# Nanobody mutants against a clostridial winged helix-turn-helix regulator

The target was a winged helix-turn-helix transcriptional regulator from Clostridia, possibly a single domain of it.

Target sequence: MTDSDYARICKALGDGIRIKIFNILKKDKLTAYKILGKFDITQPTLSYHMRILTQSGLINAQKDGRWTYYSIDQTALEDFLDFLKS

Starting nanobody, numbered sequentially like the target: QVQLQESGGGLVQAGGSLRLSCAASGSTDSIFYVGWYRQAPGKEREFVAGIFSEGKTLYADSVKGRFTISRDNDTVYLQMNSLKPEDTAVYYCAAIDDDDFLFAENYDYWGQGTQVTVSS

The predicted pose of the binder on its target:
């Protein structure tokens, strides 16, 4: 990853709601329907945050049949942790 | 294939009510979520309300308590009460076949829109 990629990850994690979303995804992948059900927020608010998280590369969106699952990209996370420690 | 047709728009005084309909035809059993969006001149399209096939509803903060979304068979309704001039827009219904409902650009089907004009 480039310095620009790392900056996008920092911006993605620089929000209280996005940190909470990241934390619930540590346990398991979740659909948009399930993520929305865990927060008292609107569809546009969740859409905004999920776009930032997925565009950062930290969170993947993957279709499985009619469902879209969001999950942590473990490779991107490990690369970012290595960057911080380097 | 699914076709969506909005109806029920018109001119109404502030404080008034309108009921929009979104009639779906074609292979409607595949529909997962129907959303209402609106677009005022010079503004970006914004979410208004939506309904999942299992009946759960969602609302934008700007319309909570004033608008009610419902469904009867293949027709989705938007009951709009206590209308304000800022509700003036073209209202679109949109449908998606899967759980990818967060992003308007991913919706499979769109109606052509119905104009709602709220005069002061």

All structures and binding changes here were computed, and none was checked by measurement.

## CDR1, CDR2 and their CDR3 neighbours

S30Y, in CDR1, made the modelled interaction weaker than in the starting design. S30 had formed a backbone hydrogen bond to R66 in a target loop, whereas the tyrosine only grazed that arginine. The bulky ring may have shifted the backbone out of position.

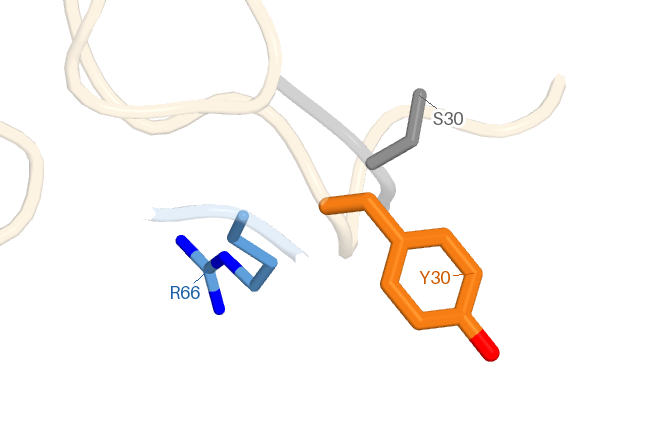
S30Y near target R66, with the old side chain gray, the new one orange and the target's residues blue. These views use one predicted model apiece and draw its polar contacts as dashes; the text counts only contacts that most of the models share.

Y33L in CDR1, F52L and L58M in CDR2, and D100Y in CDR3 gave a large predicted loss, with no reliable pose. The binder's Y33 had hydrogen-bonded to and packed on target Q43, while F52 and L58 covered the target's helical Y33 and L36. D100 had been peripheral. Losing two aromatic rings may have mattered, but the mutations were not separated.

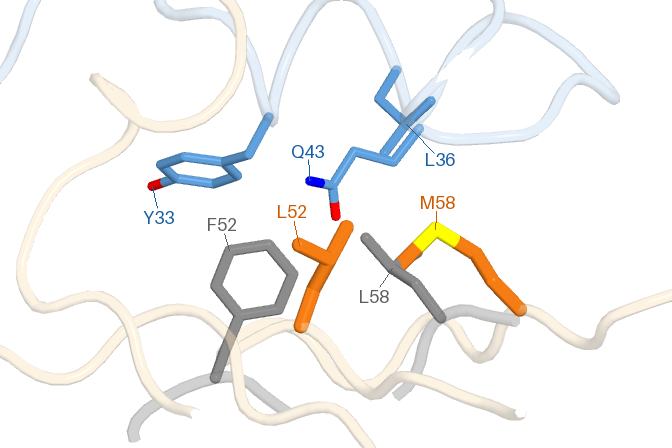
L58M and F52L with target Y33, L36 and Q43.

With Y33F, L58I, D99G and D100E, the modelled interaction became much weaker and the nanobody's placement uncertain. Phenylalanine lacks the hydroxyl available for bonding to target Q43. In CDR3, D99 had paired backbone to backbone with target R66 and rested on W67, an arrangement that a flexible glycine might not maintain.

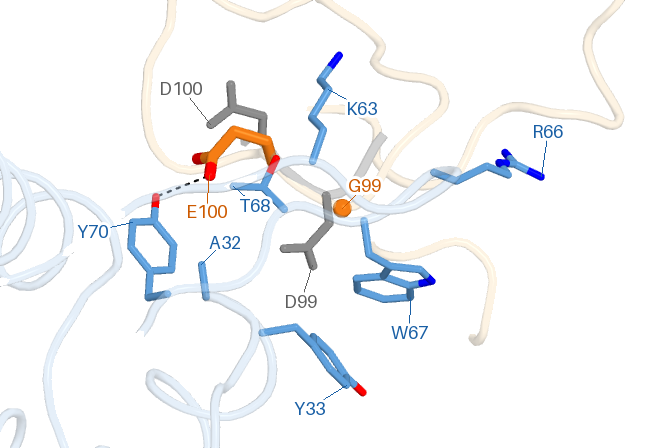
D99G and D100E near target K63, R66, W67 and Y70.

F32I, Y33R, F52G and L102S also produced a large predicted loss. No dependable complex emerged. Binder F32 had lain against target W67, and L102 in CDR3 against A32, L46, S47 and M50. Together the four mutations stripped away much of the nonpolar contact surface, a plausible cause.

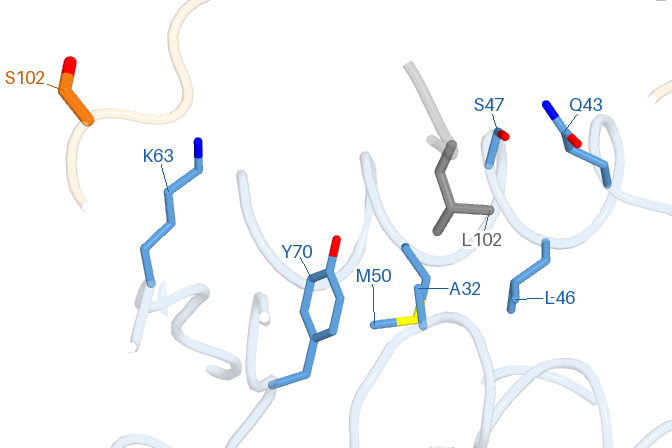
L102S, overlaid on the earlier pose, with target A32, L46, S47 and M50.

## The CDR3 tip and the CDR2 edge

F103W, in CDR3, made the modelled interaction far weaker. The phenylalanine had packed along the target helix at S47, M50 and R51, and the mutant could not be placed with confidence. Since this was the only mutation, the site seemed sensitive to ring size or shape, with aromatic character alone being insufficient.

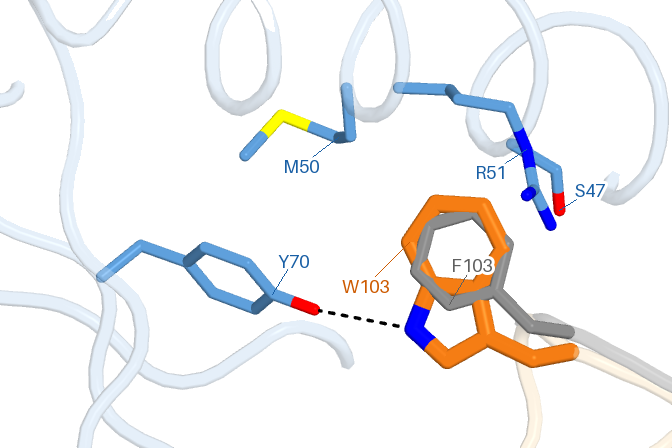
F103W beside target S47, M50 and R51.

Combining I31V, F52E, E54D and D98E led to a large predicted loss and an unresolved binding mode. Binder I31 had made little contact, but F52 and E54 both met target Y33, and D98 formed a salt bridge with target K63. Three substitutions were conservative. F52E, which put a charge where rings had packed together, was a likely but unproven culprit.

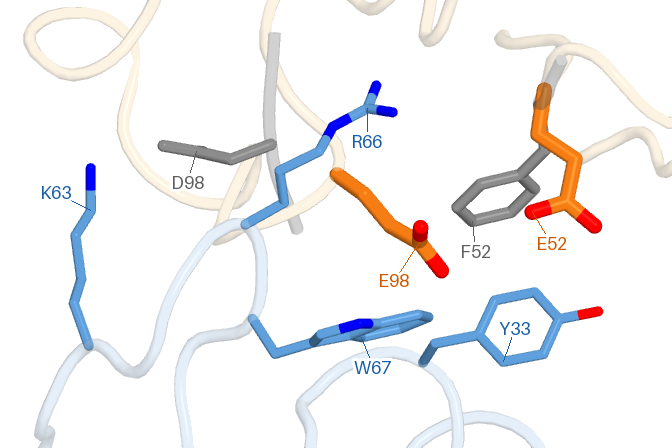
D98E and F52E, overlaid on the earlier pose, near target Y33, K63, R66 and W67.

For L58A, D99L and F103Y, the predicted loss was again large, and the pose unreliable. Alanine offered less surface to target L36, leucine removed the carboxylate beside target R66 and W67, and tyrosine added a hydroxyl near target M50. Any of these could have contributed.

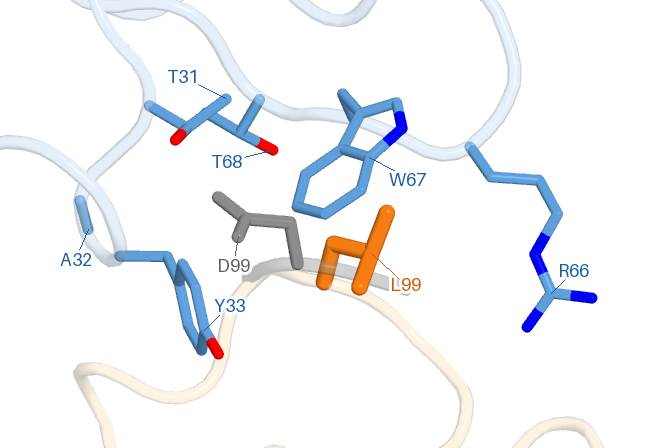
D99L near target T31, A32, R66 and W67.

Y33W, K56R and L58N made the modelled interaction stronger, and this mutant became the running best. W33 still packed on target Q43, although the hydrogen bonds to it from binder positions 33 and 37 disappeared. R56 kept the lysine's packing on target Y33 and added a hydrogen bond to its backbone. N58 traded contact with target L36 for packing on T42 and hydrogen bonds to the backbone of I41 and Q43.

Nearby, binder F52 now reached target L36, F32 reached target Y33, and the L102 backbone bonded to target Q43. Exposed main chain at this edge of the target apparently suited polar partners, though the credit belonged to the three mutations jointly.

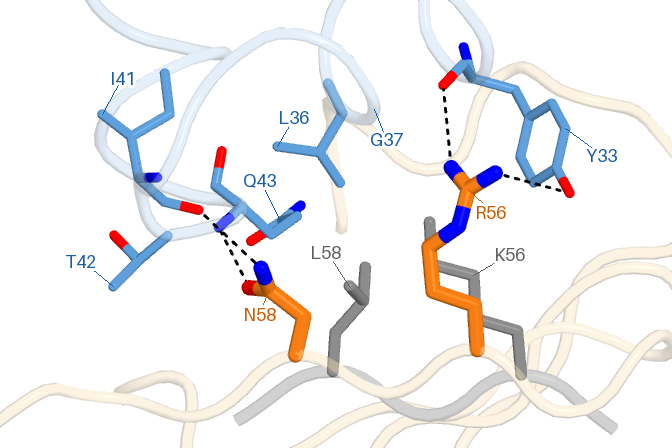
L58N and K56R with target Y33, L36, I41, T42 and Q43.

A104V, in CDR3, brought a further predicted gain and was carried forward. The alanine had no steady target contact, the valine only brushed target Q43, and binder F103 lost its packing on target S47. These contacts did not explain the gain, although a branched side chain might have steadied the loop.

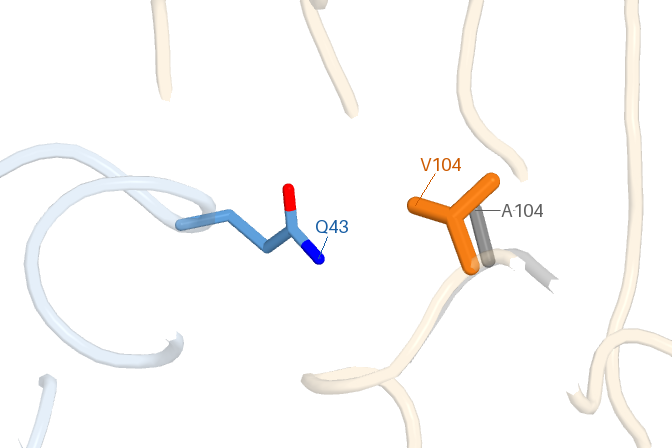
A104V near target Q43.

## CDR3 against the target helices

D97N, F101S and L102Y left the modelled interaction much weaker than in the running best, with no trustworthy pose. Binder F101 had nestled among target A32, Y33, L36 and Q43, next to L102. Shrinking one and enlarging the other probably spoiled this hydrophobic fit. D97N also removed a charge near target R66, to which its backbone had bonded.

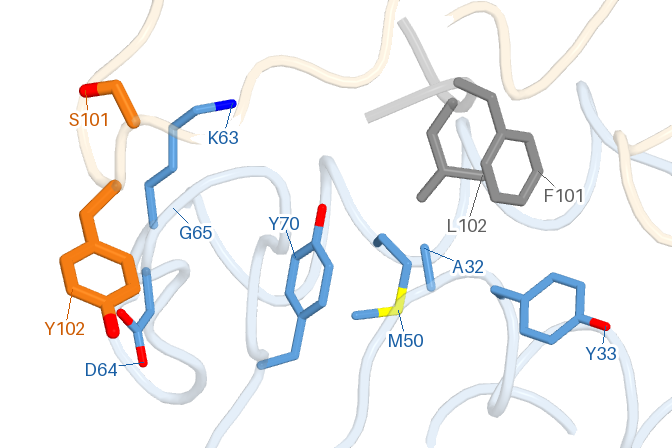
L102Y and F101S, overlaid on the earlier pose, near target A32, Y33, M50 and Y70.

A mutant carrying R56S, D100P, F101Y and V104D showed a large predicted loss and no well-defined complex. Serine was probably too short to replace the arginine against target Y33, and F101Y brought a hydroxyl to a largely nonpolar site. Binder positions 100 and 104 had made only glancing contacts, but proline and aspartate could have altered the loop's shape.

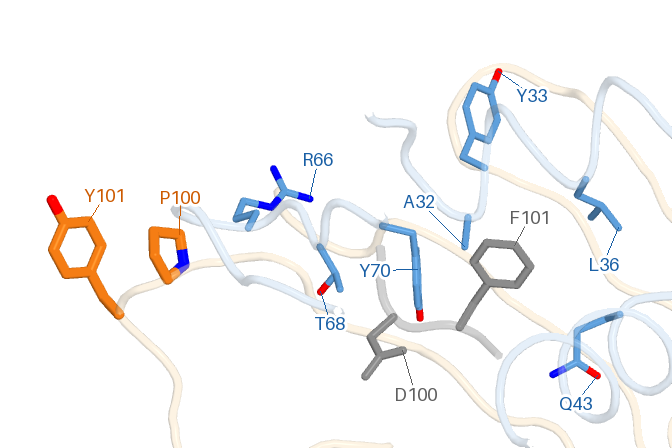
F101Y and D100P, overlaid on the earlier pose, near target A32, Y33, L36 and Y70.

After F52Y, E54L and F101G, the modelled interaction weakened sharply and the orientation was uncertain. Glycine removed the central CDR3 ring altogether. Leucine could not reproduce the hydrogen bond from E54 to target Y33, and F52Y added polarity near target L36.

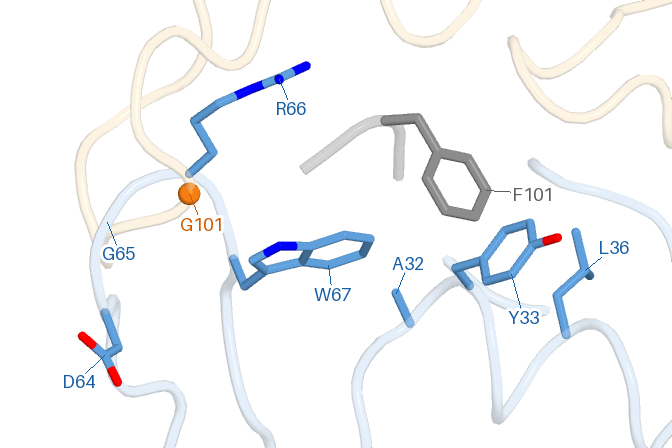
F101G, overlaid on the earlier pose, with target A32, Y33 and L36.

Y59H, F101W and F103P resulted in a large predicted loss, without a credible pose. Y59, in CDR2, had scarcely met target T42, so suspicion fell on CDR3. Tryptophan may have fitted poorly where F101 sat, while proline removed the ring on target R51 and constrained the backbone.

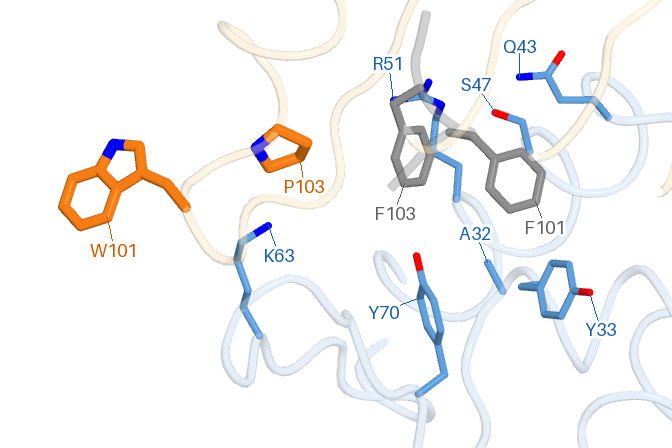
F101W and F103P, overlaid on the earlier pose, near target A32, Y33, Q43 and R51.

F32W, F52V, D98S and L102P made the modelled interaction far weaker, and no pose was convincing. The backbone of binder L102 had hydrogen-bonded to target Q43 and S47, and proline has no amide hydrogen to donate. The other mutations resized both rings against target Y33 and removed the salt-bridge partner of target K63, so no single cause stood out.

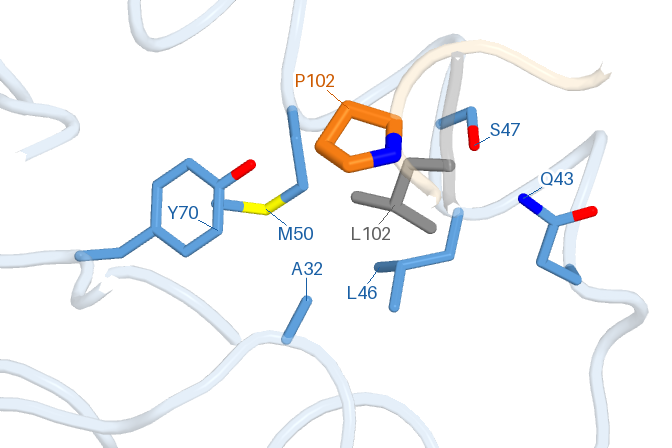
L102P with target A32, Q43, L46, S47 and M50.

## The polar rim and the loops behind it

T28I, E54D, Y59D and D98S gave a predicted gain and became part of the running best. Binder position 28 stayed clear of the target, and position 59 still only skimmed target T42. The shorter D54 preserved both the hydrogen bond and the packing with target Y33. S98 gave up the salt bridge to target K63 but stayed against R66.

The surrounding contacts rearranged. Binder D97 gained a salt bridge with target R66, and D100 now paired with K63. N58 picked up target L36, while D99 gained target T31 and lost T68. The bond from S30 to target R66 also went. Better charge pairing may have helped, but no mutation was isolated. E54D and D98S had each appeared in a mutant with a large predicted loss, showing how little a combination says about its individual members.

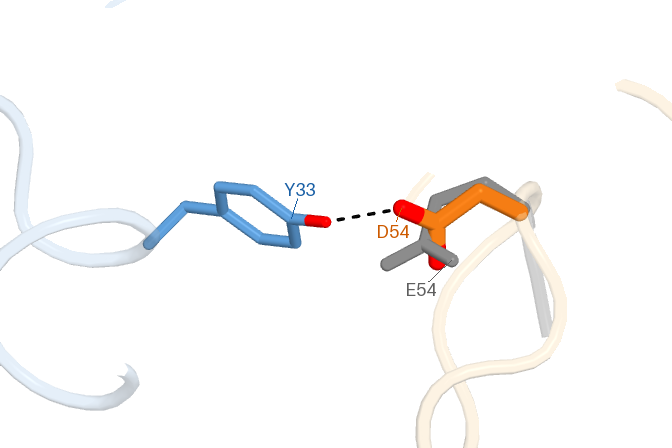
E54D beside target Y33.

W33T, F101N, F103E and Y107Q caused a large predicted loss, leaving the binding mode in doubt. Binder W33, F101 and Y107 had all contacted target Q43, and F103 had lain on target R51. Replacing these aromatics with smaller polar residues probably cost more packing than any new polar contact could repay.

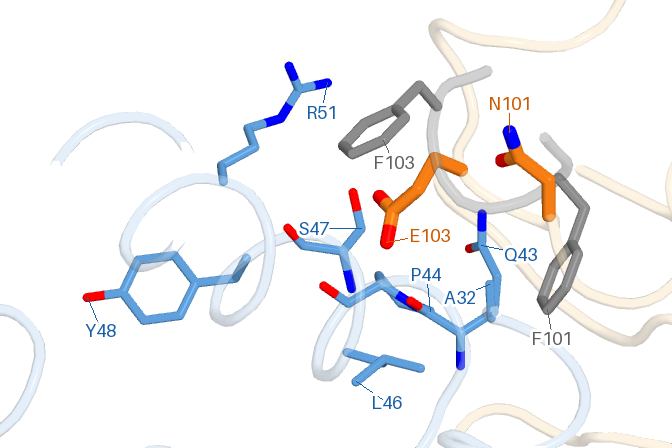
F101N and F103E, overlaid on the earlier pose, near target A32, Q43, S47 and R51.

With S98Y, D99T, L102F and F103W, the modelled interaction became much weaker and no firm pose was found. D99 had hydrogen-bonded to the backbone of target A32 and Y33, a role suited to a carboxylate that threonine might not fill. The other mutations added bulk to CDR3, and F103W alone had already produced a large predicted loss in the starting design.

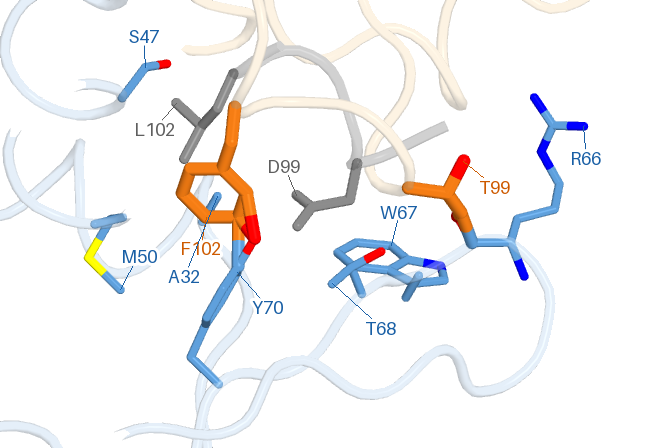
L102F and D99T near target A32, M50, R66 and W67.

D29S, in CDR1, left the modelled interaction essentially unchanged and was not kept. Neither side chain touched the target consistently, which suggested that this charge mattered little.

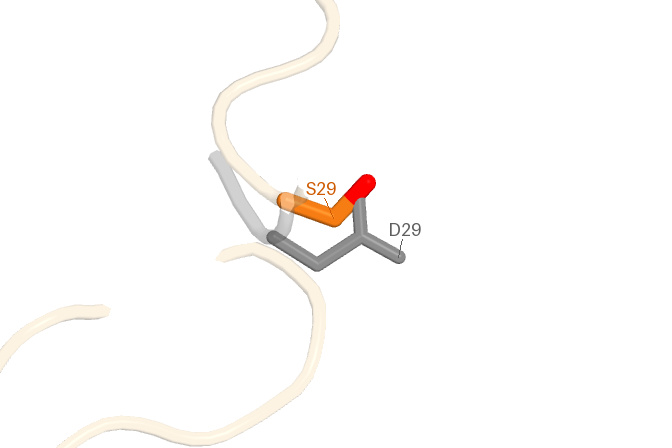
D29S, with no target residue close enough to be drawn.

## What this target wants

The best design carried T28I, Y33W, E54D, K56R, L58N, Y59D, D98S and A104V. It had a confidently modelled interface and a large predicted gain over the start.

Final sequence: QVQLQESGGGLVQAGGSLRLSCAASGSIDSIFWVGWYRQAPGKEREFVAGIFSDGRTNDADSVKGRFTISRDNDTVYLQMNSLKPEDTAVYYCAAIDSDDFLFVENYDYWGQGTQVTVSS

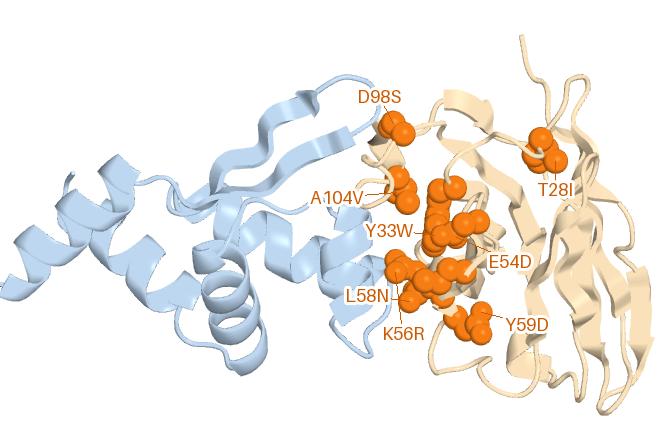
The whole final complex, with the target pale blue, the binder pale orange and the side chains that differ from the start as orange spheres.

The predictions favored a closely fitted hydrophobic CDR3: F101 against target A32, Y33, L36 and Q43, L102 against target A32, L46, S47 and M50, and F103 on target R51. Around it they favored aromatics, with F32 and F52 at target Y33, and W33, framework F47 and Y107 at target Q43. Valine was preferred to alanine at binder position 104.

At the edges, the predictions favored polar side chains. Binder R56, N58 and D99 bonded to the target's backbone, and D54 to target Y33. The acidic D97, D100 and E105 paired with target R66, K63 and R51, respectively.

The clearest mutations to avoid were F103W and, less severely, S30Y, each tested alone. Every mutant that altered binder F52, D99, F101 or L102 also showed a large predicted loss, though always alongside other mutations. On that evidence, the predictions favored keeping those residues and tuning the polar contacts around them.